A binder for this site on a PIG-L deacetylase family protein from Eubacteriales has to satisfy several kinds of chemistry at once. Helices present aliphatic side chains among acidic and basic ones, while a neighbouring strand offers backbone groups for hydrogen bonding. Covering the nonpolar surface therefore risks stripping water from polar groups that then need new partners.

The target has the following sequence: MNVLAIGAHPDDIDIYAGGTMLRYAARGDTVKFCVVTSGNIGHYDYDRAELAAKRKEEQLHAAAVVGAETLFLGMDERIVDDNPTRDAIVNAIRWADPDVIFTHWPDDSSVDHHVIGTIVKQALLCLKWKNQKTEYPPISKLPKVFFWEPNGGFHYQPEQYVDITDQMERKRAMLACHKSQVELEQDYMHAIEAMGMYRGLQAGYAYAEGFKAHLSFENPPDYKLLP

The starting binder is a nanobody (VHH) with this sequence: QVQLQESGGGLVQPGGSLRLSCAASGRQGIRYAGSWFRQAPGKEREFVAVAFWDDDDKFYADSVQGRFTVSRDDAKNTVYLQMNSLKPEDTAVYYCAIGDESSGDIVKIYWGQGTQVTVSA

Co-folded model of the target and the binder:
């Protein structure tokens, strides 16, 4: 299977779906990451160019733990829901030719999470049309889309859970690669542990990641995360 | 295209040592990481170790920490896995993977065909 994770910033994929990506990779599935922004705003000590370069390296280190090919779109943070951004995301989906996409739940406190989650779910209508022109060719297969949880998990009840208990060691290694973020946040690793334990408690595991399926005419109910 | 040649696998007794090599050839771009994965019969593929080219960081799975060492030789374009104090549980096909940024904004992952390591009493 071809799996695509689309995250707004370096670390987003690893935080919300890192355990699930590790499980797909362990099955022998092809896992690809698309990171939309450079994450170039979120630090005190680096200028924007330095931070973009550093966070790209950090994300590549985390992707290497999974064995995931990674596409960087290099956009500045505070992205806009406009045609250039939509075209870039359609192109990323065509590049990956995925069976399944994981991305942000749109009802999130981050504007970048909101915009990307909204664009991804809306991109499905365009994937097969030759007149939606992108570098990569149209694809006829419509991927299934799953949303990972928003910041803090507020007003979000997962519909499906992935047991990541056996992946937590490697998920912690992925997260530790984001040194620029770990040094900023005293609770960074603790918050991510708590998230995994809480979803695990709900699902009867020590640790879990939670997801909601995007349901539409193009993606009717009746799919599983690990098909 | 990058081509990977793995070598160094074989049969060894418990407590023994092996050194795996993964030589990259073909069109060469910027490489970010050299990784080792393994898969035992009837089991899922698991991460073993990674070395990064852009710094000296290395990560190991807990099951091999302190026994295995990943390294590289940039002049030979080769990644190594030194495996010491081998256990029957280490029996698997070992795969190398190399990250390469030759496509600009895409970091591709290239996989070797695998080399068999068998640890038997």
């Amino acid at each position: 299977m071809n799996v695509l994770a689309i995250g707004a910033h370096p670390d987003d994929i690893d935080i919300y779906a890192g355990g699930t990506m590790l499980r797909y990779a362990a099955r022998g599935d092809t896992v690809k990451f698309c990171v939309v922004t450079s994450g170039n705003i979120g630090h005190y000590d680096y200028d924007r160019a330095e931070l973009a370069a550093k966070r790209k390296e950090e994300q590549l280190h985390a992707a290497a733990v999974v064995g995931a090919e990674t596409l960087f779109l290099g956009m500045d943070e505070r992205i806009v829901d406009d045609n250039p951004t939509r075209d870039a995301i359609v192109n990323a989906i065509r590049w990956a030719d995925p069976d399944v996409i994981f991305t942000h739940w749109p009802d999130d406190s981050s504007v970048d999470h909101h915009v990307i989650g909204t664009i991804v779910k809306q991109a499905l209508l365009c994937l097969k049309w030759k007149n939606q022109k992108t570098e990569y060719p149209p694809i006829s297969k419509l991927p299934k889309v799953f949303f990972w949880e928003p910041n803090g998990g507020f007003h979000y009840q997962p519909e499906q859970y992935v047991d990541i208990t056996d992946q937590m060691e490697r998920k912690r290694a992925m997260l530790a690669c984001h040194k620029s973020q770990v040094e900023l946040e005293q609770d960074y690793m603790h918050a991510i542990e708590a998230m995994g334990m809480y979803r695990g408690l709900q699902a009867g595991y020590a640790y879990a990641e939670g997801f909601k399926a995007h349901l539409s005419f193009e993606n009717p109910p009746d799919y599983k995360l690990l098909p | 295209q990058v081509q990977l040649q793995e070598s160094g696998g074989g049969l060894v007794q418990p407590g023994g040592s092996l050194r795996l090599s993964c030589a990259a050839s073909g069109r060469q771009g910027i490489r970010y990481a050299g990784s080792w994965f393994r898969q035992a019969p009837g089991k899922e593929r698991e991460f073993v170790a990674v070395a990064f080219w852009d710094d000296d960081d290395k990560f190991y799975a807990d099951s091999v920490q302190g026994r295995f060492t990943v390294s590289r030789d940039d002049a030979k374009n080769t990644v190594y896995l030194q495996m010491n104090s081998l256990k029957p549980e280490d029996t698997a096909v070992y795969y190398c993977a190399i990250g390469d940024e030759s496509s600009g904004d895409i970091v591709k992952i290239y996989w070797g065909q695998g080399t068999q390591v068998t640890v038997s009493a």

All structures and changes in binding described here come from computation, not experiment. Residues are numbered sequentially along each chain, without an antibody numbering scheme. Each candidate is made from, and compared with, the best design so far, called the template.

The first candidate carries K108N in CDR3 and is predicted to bind far worse. The binder's lysine rests against target E69, and the asparagine does too, although binder D54 in CDR2 stops packing against target H61. A long, positive side chain plausibly suits a glutamate neighbour better than a short, neutral amide, but the contacts change too little to account for so large a loss. The starting design remains the template.

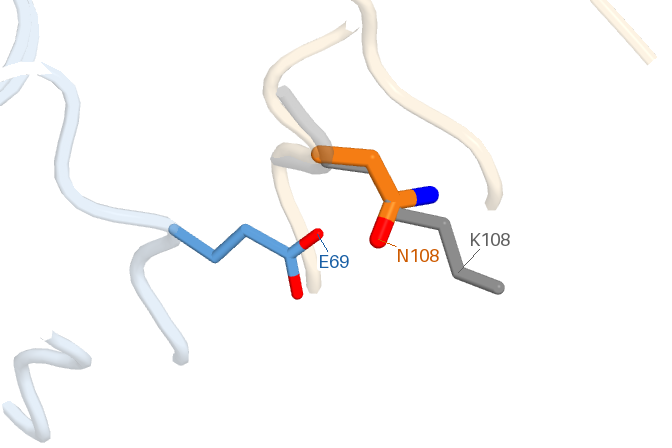
K108N beside target E69, with the old side chain in gray, the new one in orange and the target in blue. In every panel, a dashed line is a polar contact in that particular model; only those that persist from model to model count as bonds in the text.

Combining D57E in CDR2 with V107Q in CDR3 is predicted to destabilize the complex. Either acid at binder position 57 forms a salt bridge with target K179. The glutamine keeps the valine's contact with target L60 and its backbone hydrogen bond to T70, and also reaches F72, while binder E101 comes to touch L60. However, binder F37, K108 and I109 lose their packing against target V66, E69 and A68, respectively. The longer side chains may disturb the surrounding fit, though their effects cannot be separated. Neither edit is kept.

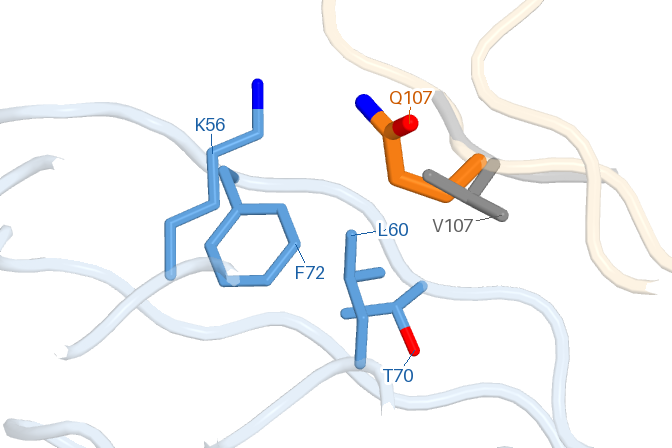
V107Q with target K56, L60, T70 and F72.

With Y32H in CDR1, the nanobody is predicted to bind better. The tyrosine lies against target L60, and the histidine preserves that contact while adding a hydrogen bond to target E57. The smaller ring appears well suited to a helix that places a leucine near a carboxylate, since imidazole offers both a flat face and a hydrogen-bond donor. This candidate becomes the template.

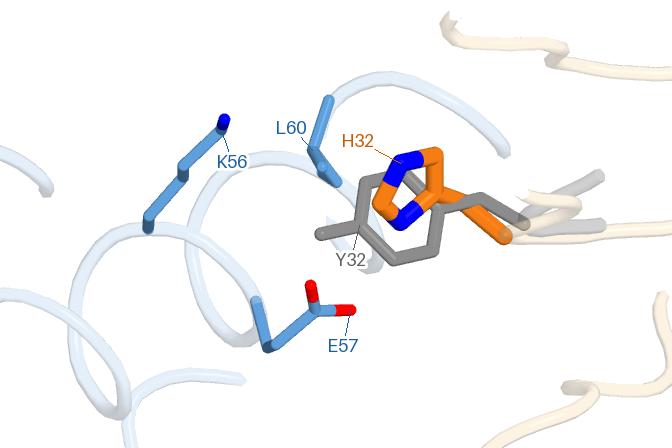
Y32H with target K56, E57 and L60.

The adjacent CDR3 edits D105N and I106L are together predicted to stabilize the complex. Binder position 105 retains its backbone hydrogen bond to target F72, and its packing moves from target L71 to F72. At position 106, the template's isoleucine touches target E69, L71 and W95, whereas leucine touches only the hydrophobic L71 and W95. Elsewhere, binder E44 loses contact with target R27, and binder D55 loses a salt bridge to target K179. A neutral amide may be cheaper to bury here than a carboxylate, or leucine may fit the nonpolar patch better, but neither edit is tested alone. Both are carried forward.

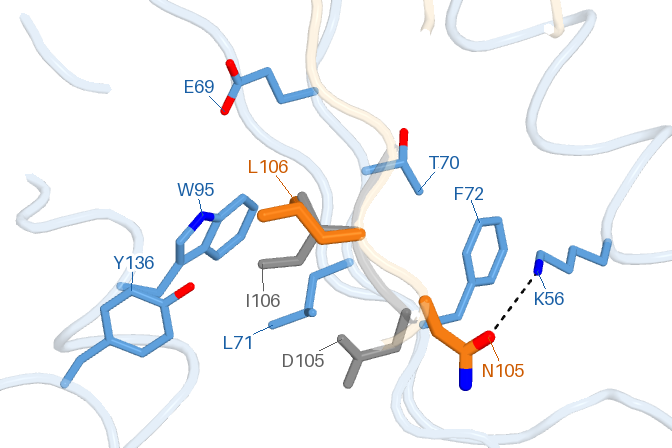
D105N and I106L with target residues including E69, L71, F72 and W95.

A candidate bearing F52Y in CDR2 and I109V in CDR3 is predicted to bind better. Like the phenylalanine, the tyrosine lies against target H61, and it also hydrogen-bonds to that residue's backbone. The smaller valine gives up contact with target A68 but still touches G67 and E69 and keeps the backbone hydrogen bond to E69. Binder S35 also gains a hydrogen bond to the backbone of target A64. Adding polar bonds at little cost in packing is a reasonable explanation, although the credit belongs to the pair. Both edits enter the template.

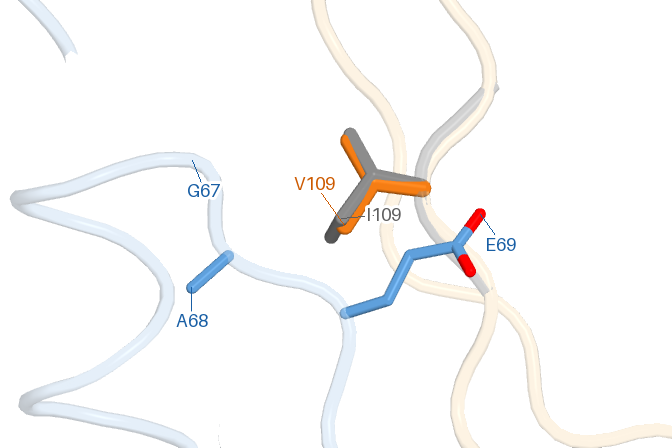
I109V with target G67, A68 and E69.

Making Y52M and D54G together in CDR2 is predicted to destabilize the complex. Methionine still touches target H61 but lacks the tyrosine's bond to its backbone. Binder D54 lies against target E57 and H61 and hydrogen-bonds to the histidine, whereas glycine makes no lasting contact. The edit removes a close approach between two acids, and binder W53 gains a backbone hydrogen bond to target H61, yet these apparently do not repay what is lost. Glycine may also loosen the loop. The template is unchanged.

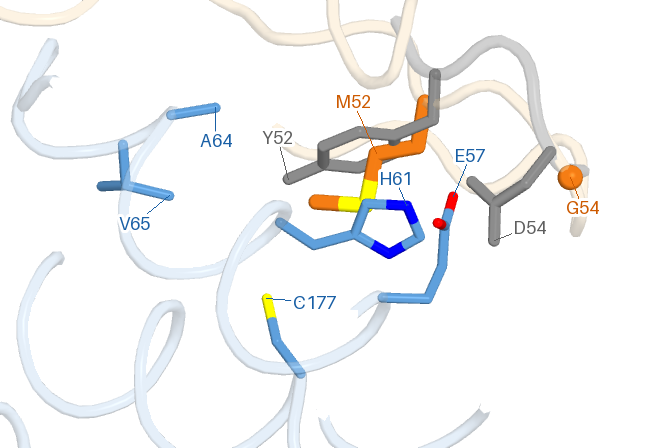
Y52M and D54G with target E57, H61, A64, V65 and C177.

The charge reversal D57K in the binder's CDR2 gives a candidate predicted to bind worse. The aspartate forms a salt bridge with target K179, while the lysine rests against that same residue and brings two positive charges together. The hydrogen bond from binder H32 to target E57 also disappears. Exchanging attraction for repulsion is the most likely cause, and the aspartate stays.

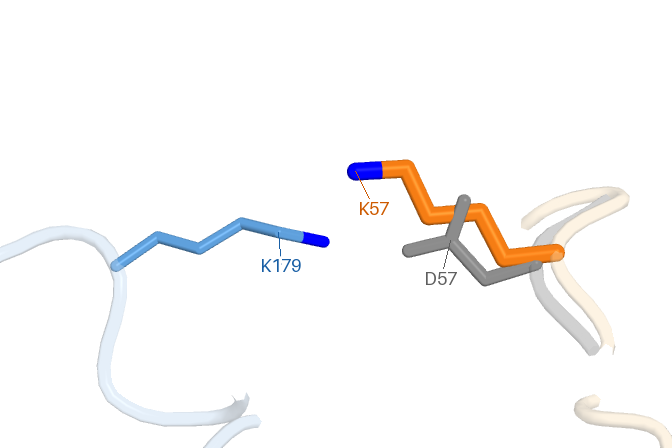
D57K beside target K179.

When V50I in CDR2 accompanies V109N in CDR3, the complex is predicted to be greatly destabilized. Binder V50 only grazes target A64, and the larger isoleucine packs against it. Asparagine at 109 still touches target G67 and adds a hydrogen bond to its backbone, but loses both the packing and the backbone hydrogen bond with target E69. The bond from binder S35 to target A64 goes as well, as does the contact of binder F37 with target V66. Crowding near A64, a polar group in a position suited to an aliphatic one, or both could be responsible. The pair is discarded.

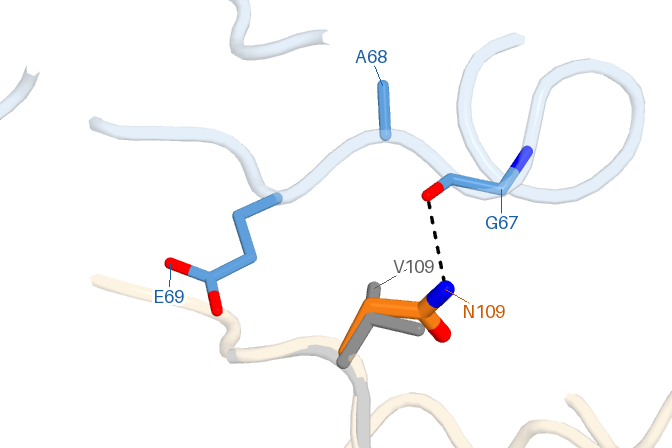
V109N with target G67, A68 and E69.

The candidate with D55Q in CDR2 and G104L in CDR3 is predicted to bind much worse. Binder position 55 exchanges a marginal contact with target H61 for equally marginal ones with target K54 and E57, and neither glycine nor leucine at 104 engages the target consistently. Binder D54 stops packing against target E57. These small differences do not explain the size of the loss. An effect on loop shape or the removal of a negative charge is possible, and neither edit is retained.

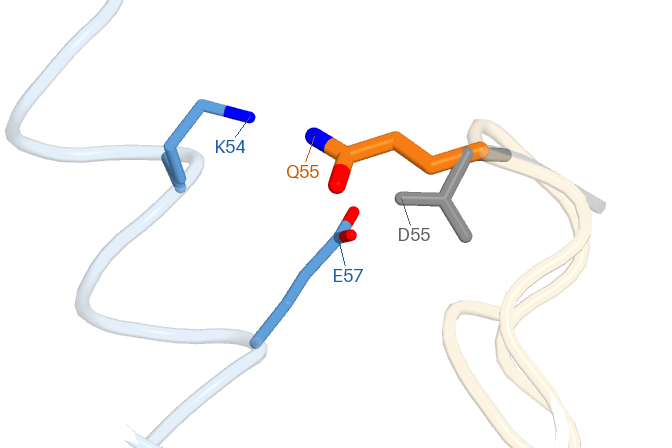
D55Q near target K54 and E57, with the old binder laid onto the new pose.

Introducing L106F and K108M into CDR3 is predicted to destabilize the complex severely. In the template, L106 sits against target L71 and W95, and K108 against target E69. The candidate cannot be placed reliably on the target, so its new contacts are unknown. Phenylalanine may be too bulky for the leucine's place, and methionine removes the positive charge as K108N does, but both explanations are conjecture. The template stands.

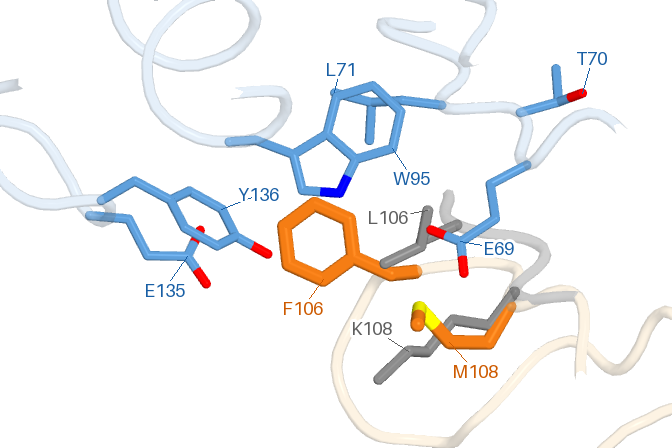
L106F and K108M laid onto the earlier design's pose, with target residues including E69, L71, W95 and Y136.

Pairing F59T in CDR2 with K108N yields a nanobody predicted to bind worse. Binder F59, which touches target C177 in the starting design, has no persistent contact in this template, and threonine merely brushes target A173. At 108, the lysine's packing against target E69 dwindles to a glancing contact, and binder S35 loses its bond to the backbone of target A64. The result agrees in direction with K108N alone, although the different template and the second edit leave the role of F59T unresolved. Both edits are dropped.

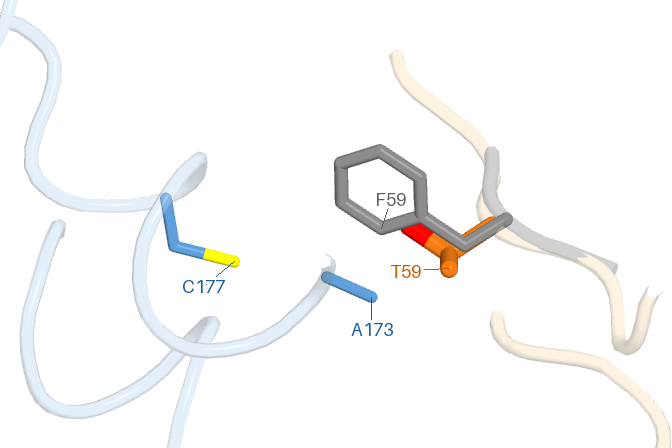
F59T with target A173 and C177.

The CDR3 edit G104E is predicted to leave binding about the same. Neither the glycine nor the glutamate holds a contact with the target, although neighbouring binder N105 gains a hydrogen bond to target K56. The new side chain probably stays in solvent, and the added bond brings no evident benefit. The template keeps its glycine.

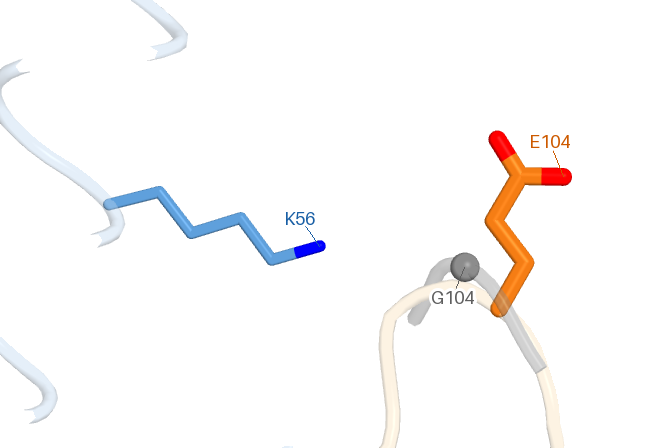
G104E near target K56.

With G104V, the predicted stability of the complex is essentially unchanged. Valine likewise finds no lasting partner, and the bond between binder N105 and target K56 appears again. Since this position accepts both a charged and a branched side chain, a strict need for glycine is unlikely to explain the loss with D55Q and G104L. Suspicion shifts toward D55Q, though an effect peculiar to leucine is not excluded. The edit is not adopted.

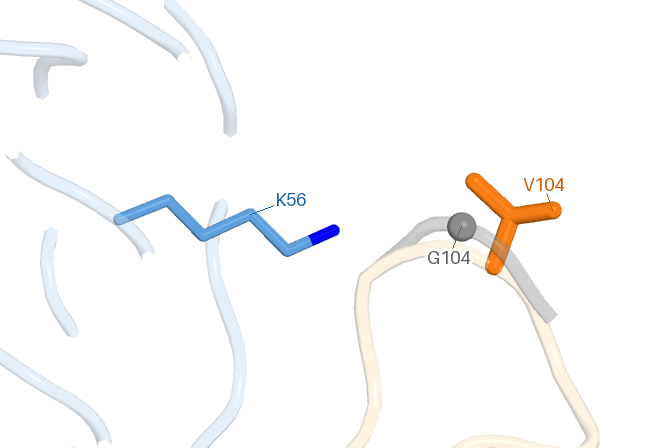
G104V near target K56.

A candidate carrying V107S in CDR3 is predicted to bind far worse. Serine maintains the backbone hydrogen bond to target T70 but loses the valine's contact with target L60. The nanobody shifts on the target, and binder H32, S35 and F37 lose their interactions with target E57, A64 and V66, respectively. This suggests that nonpolar packing against L60 helps set the position of the whole binder, which backbone pairing alone does not secure. Valine is retained.

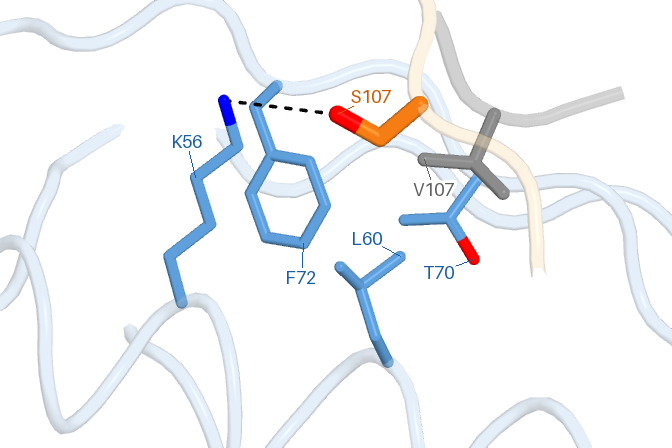
V107S with target K56, L60, T70 and F72.

In CDR2, Y52Q is predicted to destabilize the complex. Glutamine still touches target H61 and hydrogen-bonds to it, but the tyrosine's bond to the H61 backbone is gone, and binder D54 no longer packs against target E57. Taken with the phenylalanine and methionine variants, this suggests that the position benefits from a rigid ring holding a hydroxyl within reach of the target backbone. The template keeps Y52.

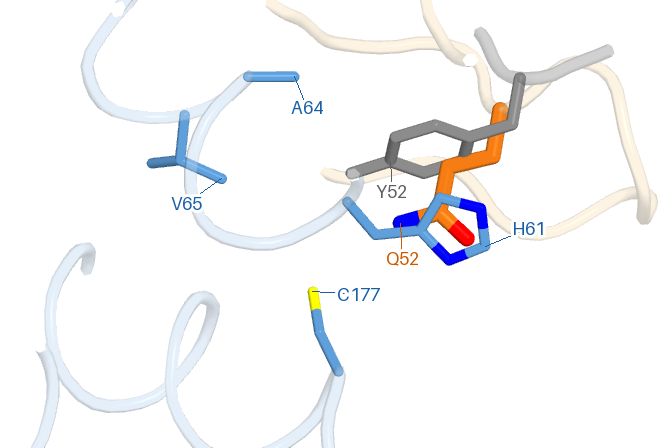
Y52Q with target H61, A64, V65 and C177.

The best design overall carries Y32H, F52Y, D105N, I106L and I109V. It is predicted to bind far better than the starting nanobody, and its interface is modelled with confidence.

Its sequence is: QVQLQESGGGLVQPGGSLRLSCAASGRQGIRHAGSWFRQAPGKEREFVAVAYWDDDDKFYADSVQGRFTVSRDDAKNTVYLQMNSLKPEDTAVYYCAIGDESSGNLVKVYWGQGTQVTVSA

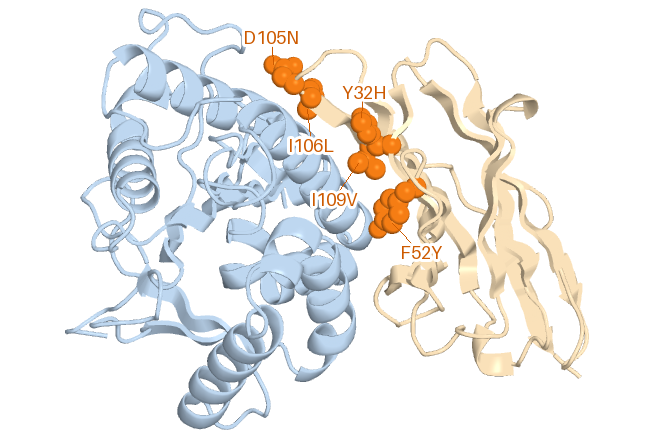
The whole final complex, with the target in pale blue, the binder in pale orange and the side chains that differ from the start as orange spheres.

For this target, the predictions favor a CDR3 that runs along the exposed strand, with binder positions 105, 107 and 109 making backbone hydrogen bonds to target F72, T70 and E69. The preferred side chains are a compact hydrophobic one at 107 against target L60 and a lysine at 108 beside target E69. A neutral amide at 105, a leucine at 106 against target L71 and W95, and a small aliphatic residue at 109 are also favored, though only on the evidence of paired edits. Position 104 tolerates glutamate or valine without gain.

Against the helices, the predictions favor rings that both pack and hydrogen-bond: histidine at binder position 32 for target E57 and L60, and tyrosine at 52 for target H61. Binder D57 supplies an acid for target K179, while binder D54 and S35 bond to target H61 and A64, and framework residues F37, R45 and F47 meet target V66, A26 and V65. The changes to avoid are a positive charge at binder position 57, a small polar residue at 107, and loss of the lysine at 108 or the ring at 52. With less certainty, because they come only in pairs, the same applies to glycine at 54, glutamine at 55, asparagine at 109 and extra bulk at 50 or 106.